# Shaping a minibinder for the ribonuclease P protein

The starting design is a 91-residue minibinder of three helices. Its first helix makes most of the contacts with the target, the ribonuclease P protein component from Chloroflexota.

Starting design: QEEEEEEEEEELLEKYVGLLFDSAGEMFEDVDDEKEGEKMFEKITKELNAASAAVEAVAKEKSKDREEKMEEILKEFEESLKEIKEEMEKQ

Target: MIAYDNQILKLKKNTDYKVVWDKGVKKVSNNMILLYLVNKKDYSRIGISSVRNYGTAVERNKIIRRIKSILYLYNFIPGKDIVLVAKKKSKSIKYENLKDEIKDLLTKSYLIHQ

Binder F21, A24, F41 and L48 gather around target W21, while binder F28 rests against target V28 and I33. Acidic binder residues, including D22, E26, E34 and E78, pair with the target's lysines and arginines.

All structures and binding changes here are computed by a model, not measured. Each trial alters the working design, the best so far, and only a predicted improvement is carried forward.

## Trial 1: L13E/F21E/E78K

What is the net effect of L13E/F21E/E78K on binding?

Prediction: A large net loss. The variant cannot be placed reliably on the target. Binder F21 had nestled among target Y17, K18 and W21, where burying a carboxylate is probably costly. E78K also reverses the charge facing target R52, so the blame cannot be assigned.

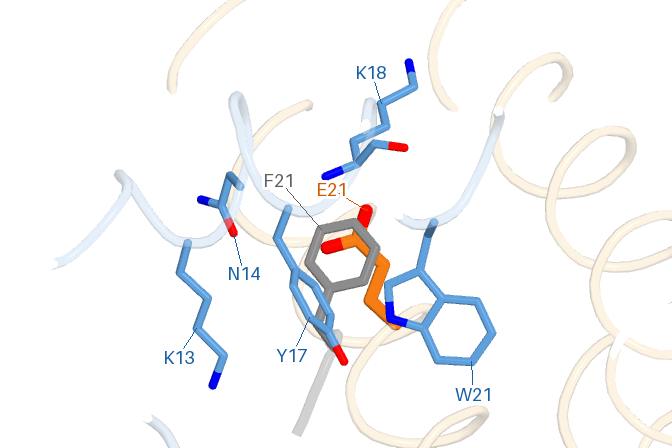
F21E beside target Y17, K18 and W21, with the old side chain gray, the new one orange and target residues blue. The close-ups each come from a single predicted structure, whose polar contacts are dashed; the text follows the consensus of the predictions, so the two can differ.

## Trial 2: G18W/E26I

Is binding preserved in the G18W/E26I variant?

Prediction: No, it is reduced. The tryptophan reaches target Y17 and S49, while the isoleucine trades a salt bridge with target K88 for contact with N53. The added bulk may shift the helix unfavorably.

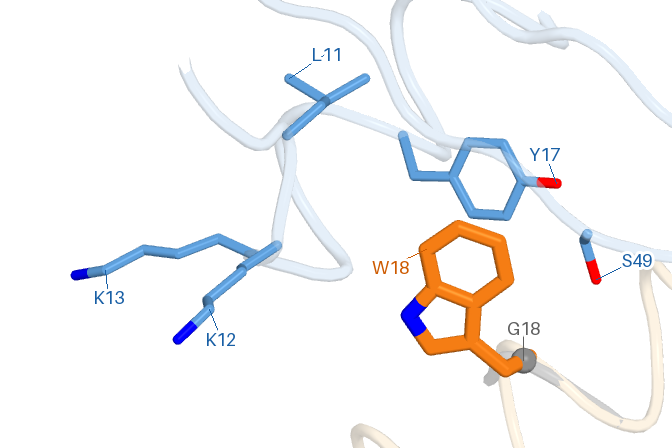
G18W near target K13, Y17 and S49.

## Trial 3: F21P/E56I

Is F21P/E56I enhancing, neutral or detrimental for affinity?

Prediction: Strongly detrimental. No dependable bound arrangement emerges. Proline removes the ring beside target W21 and probably distorts the helix, while isoleucine cannot keep binder E56's salt bridge with target K18.

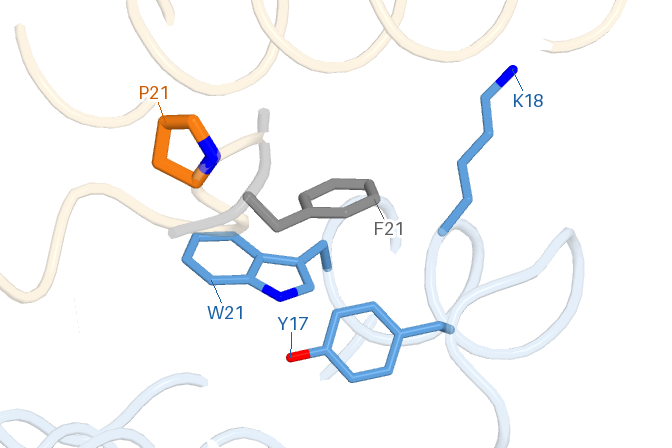
F21P laid onto the earlier pose, by target Y17, K18 and W21.

## Trial 4: F28E/S52T

What is the call on F28E/S52T: keep, cut or indifferent?

Prediction: Cut; binding worsens sharply. The binder's placement becomes uncertain. Glutamate likely suits the greasy target V28 and I33 poorly, though the threonine replacing a serine against target K18 may contribute.

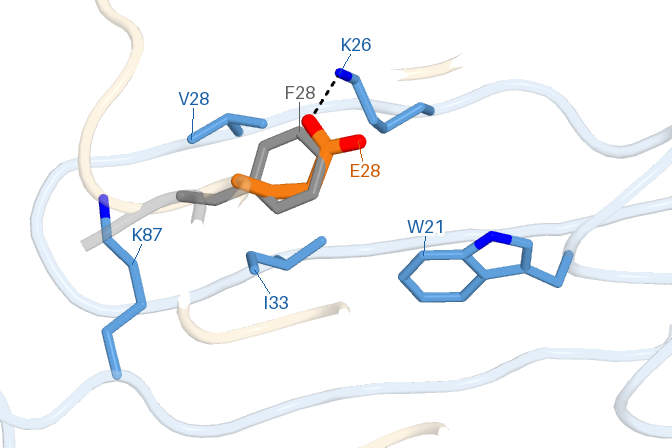
F28E near target V28, I33 and K87.

## Trial 5: E29K/V31R

Does E29K/V31R favor or disfavor binding?

Prediction: It strongly disfavors binding. Binder E29 and V31 had both engaged the target's K87–K89 stretch, and no convincing complex remains. Positive charges beside these lysines plausibly cause repulsion.

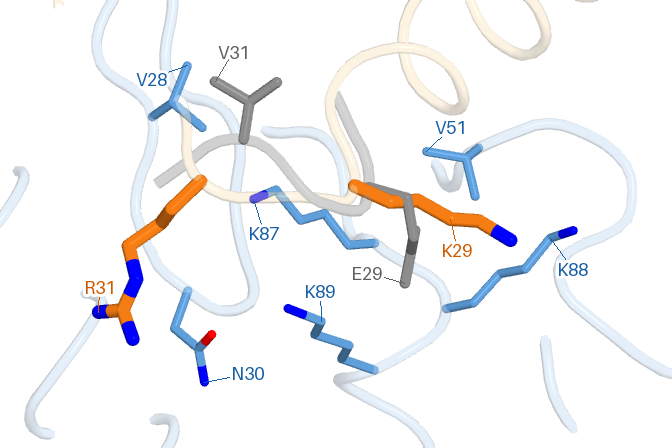
E29K/V31R laid onto the earlier pose, near target K87, K88 and K89.

## Trial 6: D22R/E29N

On balance, what does D22R/E29N do to binding?

Prediction: A net gain, making this the working design. Binder R22 gives up aspartate's salt bridges with target K13 and R60 but hydrogen-bonds to the backbone of target S50 and V51. Binder N29 retains a bond to target K88's backbone. The arginine's new bonds may outweigh its closeness to positive R60, though neither substitution is tested alone.

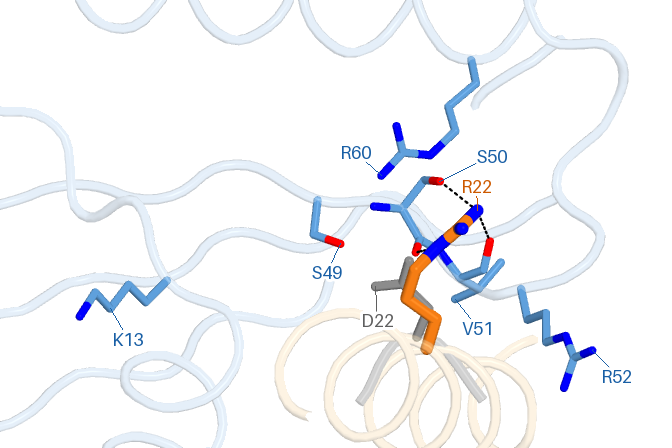
D22R among target S50, V51, R52 and R60.

## Trial 7: G18H/A24T

Does binding hold up under G18H/A24T?

Prediction: No, it is greatly reduced. The histidine gains a hydrogen bond to target N14, and the threonine still touches target W21. However, binder L19 loses target R52 and binder T45 loses W21, suggesting that larger side chains disturb a close fit.

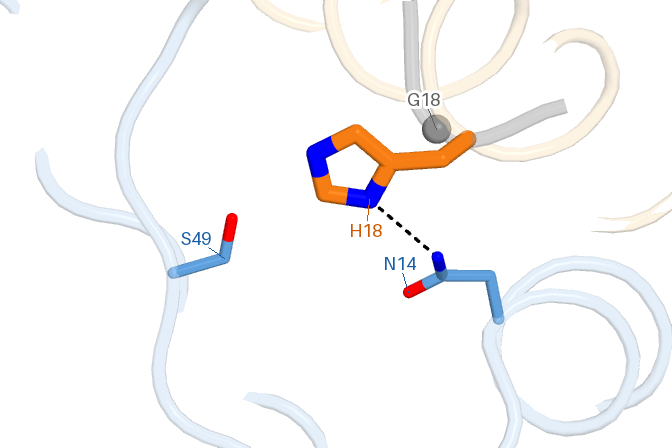
G18H with target N14 and S49.

## Trial 8: F21L/N29W

How should the effect of F21L/N29W on affinity be classified?

Prediction: Severely detrimental. Leucine stays against target Y17 and W21 but misses L35 and V85, apparently underfilling the pocket. The new tryptophan leans on target K88 and K89 without asparagine's hydrogen bond, another possible cost.

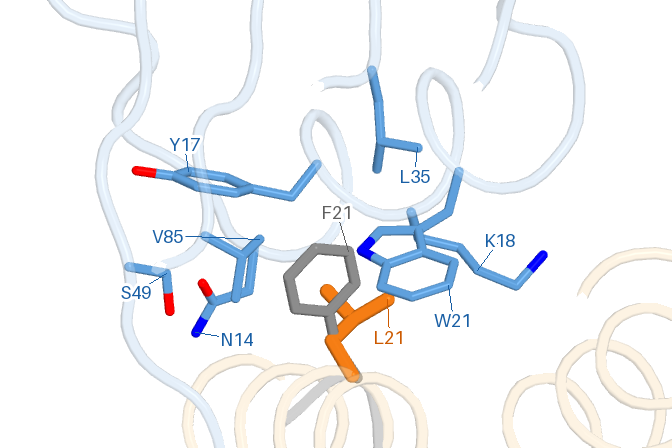
F21L among target Y17, W21, L35 and V85.

## Trial 9: E34D/I44E

Should E34D/I44E be kept or cut, or does it matter?

Prediction: Cut; binding is much weaker. The shorter aspartate loses the salt bridge with target K27, and the new glutamate only grazes target W21, where isoleucine had fitted. Both reach and hydrophobic cover may matter.

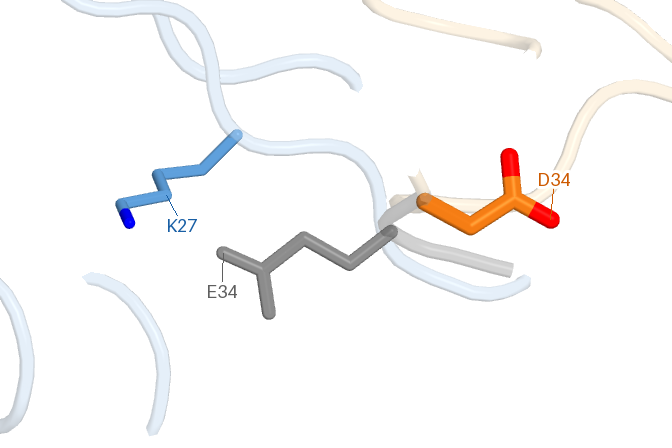
E34D with target K27.

## Trial 10: F21Y/A24N/I44L

Does F21Y/A24N/I44L help or hinder binding?

Prediction: It hinders binding greatly. Tyrosine hydrogen-bonds to target K18's backbone but loses L35 and V85, perhaps because its hydroxyl suits that nonpolar pocket poorly. Binder positions 24 and 44 also loosen their hold on target W21.

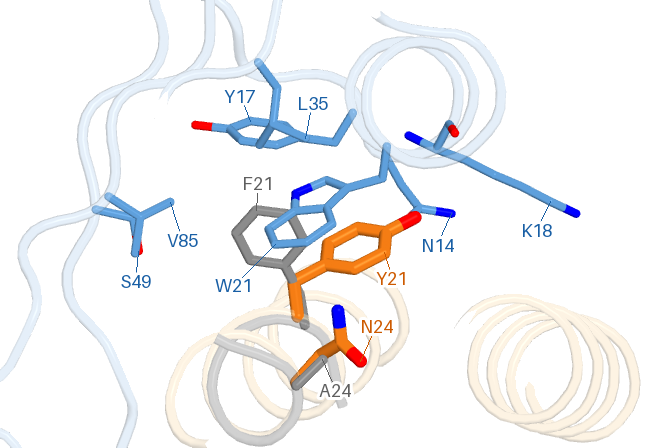
F21Y/A24N near target Y17, K18 and W21.

## Trial 11: F21V/L74M

What net change in binding follows F21V/L74M?

Prediction: A large loss. Valine touches target K18 and W21 but misses Y17, L35 and V85. Binder position 74 hardly meets target R52 either way, so the missing ring is the likelier cause.

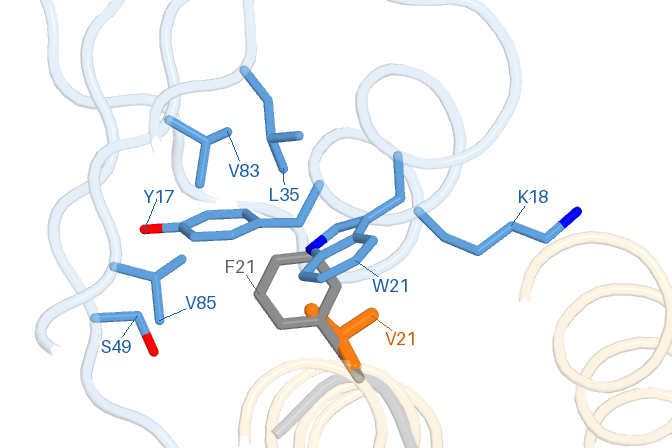
F21V with target Y17, W21, L35 and V85.

## Trial 12: E26A/L48M

Is binding maintained with E26A/L48M?

Prediction: Yes, essentially unchanged, so the working design stands. Methionine covers target K18 and W21 as leucine does. Alanine drops a hydrogen bond to target N53, which appears dispensable.

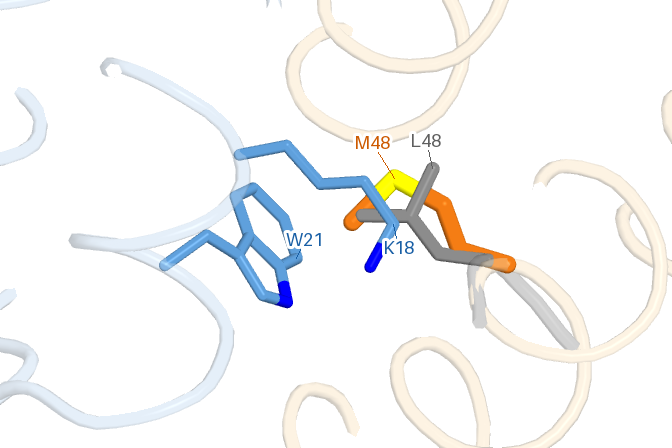
L48M beside target K18 and W21.

## Trial 13: L13K/E26A/D32T

For affinity, is L13K/E26A/D32T enhancing, neutral or detrimental?

Prediction: Enhancing, and all three substitutions join the working design. The lysine keeps contact with target T15, and the alanine again gives up target N53. The threonine stays against target N30 but loses salt bridges with K87 and K89. Binder F21 now also reaches target V83, hinting at better seating, but the contacts do not clearly explain the gain.

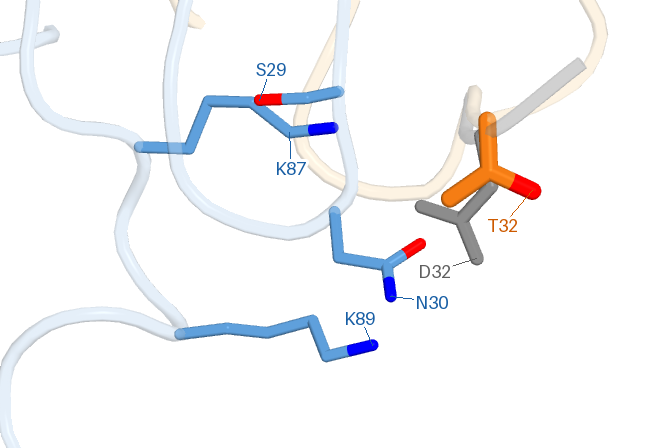
D32T near target N30, K87 and K89.

## Trial 14: A26L/E78D

Keep, cut or indifferent: which fits A26L/E78D?

Prediction: Cut; binding worsens. Leucine adds contact with target V51 and K88, and aspartate preserves the salt bridge with target R52. Yet binder F21 loses target V83 and binder F41 loses target I33, so the core may sit less snugly.

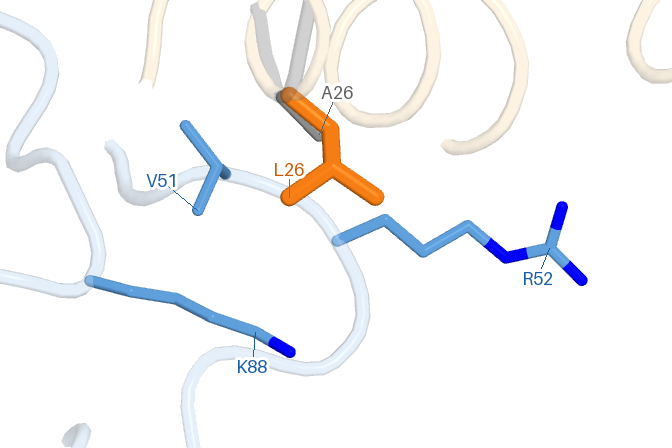
A26L near target V51, R52 and K88.

## Trial 15: E14Y/D33F/F41Q

Is binding favored or disfavored by E14Y/D33F/F41Q?

Prediction: Heavily disfavored. The binder finds no trustworthy placement. Its E14 had hydrogen-bonded to target N14 and T15, and its F41 had covered target W21, K26, I33 and L35. Either substitution could be costly, whereas binder D33 had little contact to lose.

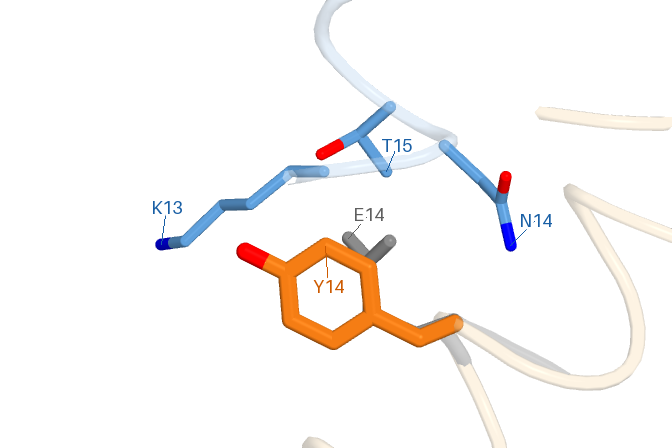
E14Y laid onto the earlier pose, beside target K13, N14 and T15.

## Trial 16: A26E/N29D/K62R

What is the overall effect of A26E/N29D/K62R on binding?

Prediction: Essentially none, so nothing is carried forward. Both new acids form salt bridges with target K88, while the arginine makes no lasting contact. Binder F21 loses target V83, which may offset any benefit.

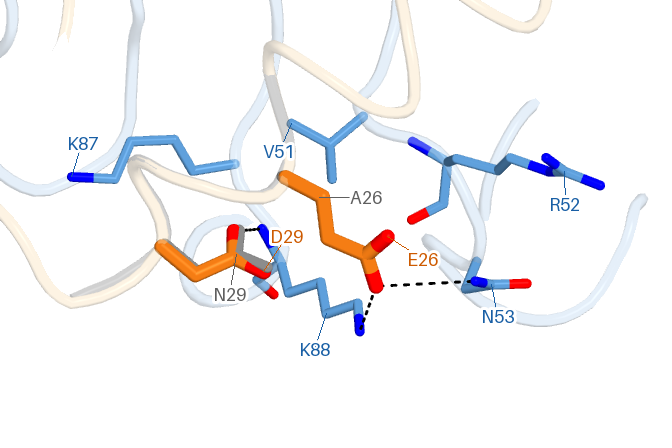
A26E/N29D near target N53, K87 and K88.

## Trial 17: R22D/A26E/F28L

Does R22D/A26E/F28L preserve binding?

Prediction: Yes, at about the same level, leaving the working design in place. The aspartate bonds to target S49 and keeps the backbone link to R52, while the glutamate pairs with target K88. Leucine still covers target V28 and I33, suggesting that this patch needs hydrophobicity more than a ring.

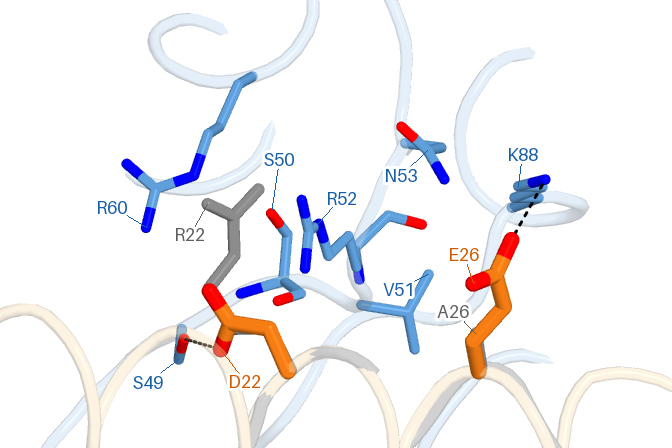
R22D/A26E with target S49, R52 and K88.

## The final design: L13K/D22R/E26A/E29N/D32T

The best design combines trials 6 and 13. It is predicted to bind far better than the start, with a confidently modelled interface.

Final design: QEEEEEEEEEELKEKYVGLLFRSAGAMFNDVTDEKEGEKMFEKITKELNAASAAVEAVAKEKSKDREEKMEEILKEFEESLKEIKEEMEKQ

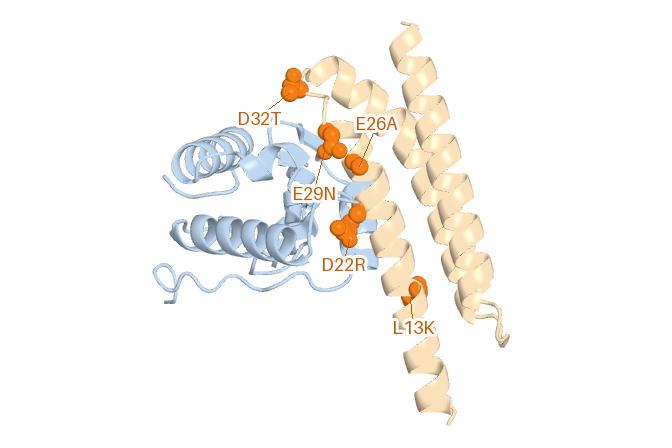
The final complex, with the target pale blue, the binder pale orange and side chains that differ from the start as orange spheres.

## What this target wants

The predictions favor a closely fitted hydrophobic core around target W21. Binder F21 appears central, reaching target L35, V83 and V85: every variant replacing it fares far worse, although each carries other substitutions too. Binder F41 and I44 seem best retained, and positions 18 and 24 best kept small. Positions 28 and 48 appear to want nonpolar side chains, tolerating leucine and methionine respectively.

Around that core, the favored design hydrogen-bonds to the target's backbone through binder E14, R22 and N29, though aspartate can serve at 22 or 29 in the combinations tried. Binder E34 and E78 pair with target K27 and R52, but extra salt bridges to target K88 bring no evident predicted gain.

The predictions argue against charged or polar residues in the core, proline within the first helix, positive charges facing target K87–K89, and bulk that adds contacts at the rim while loosening those at the center.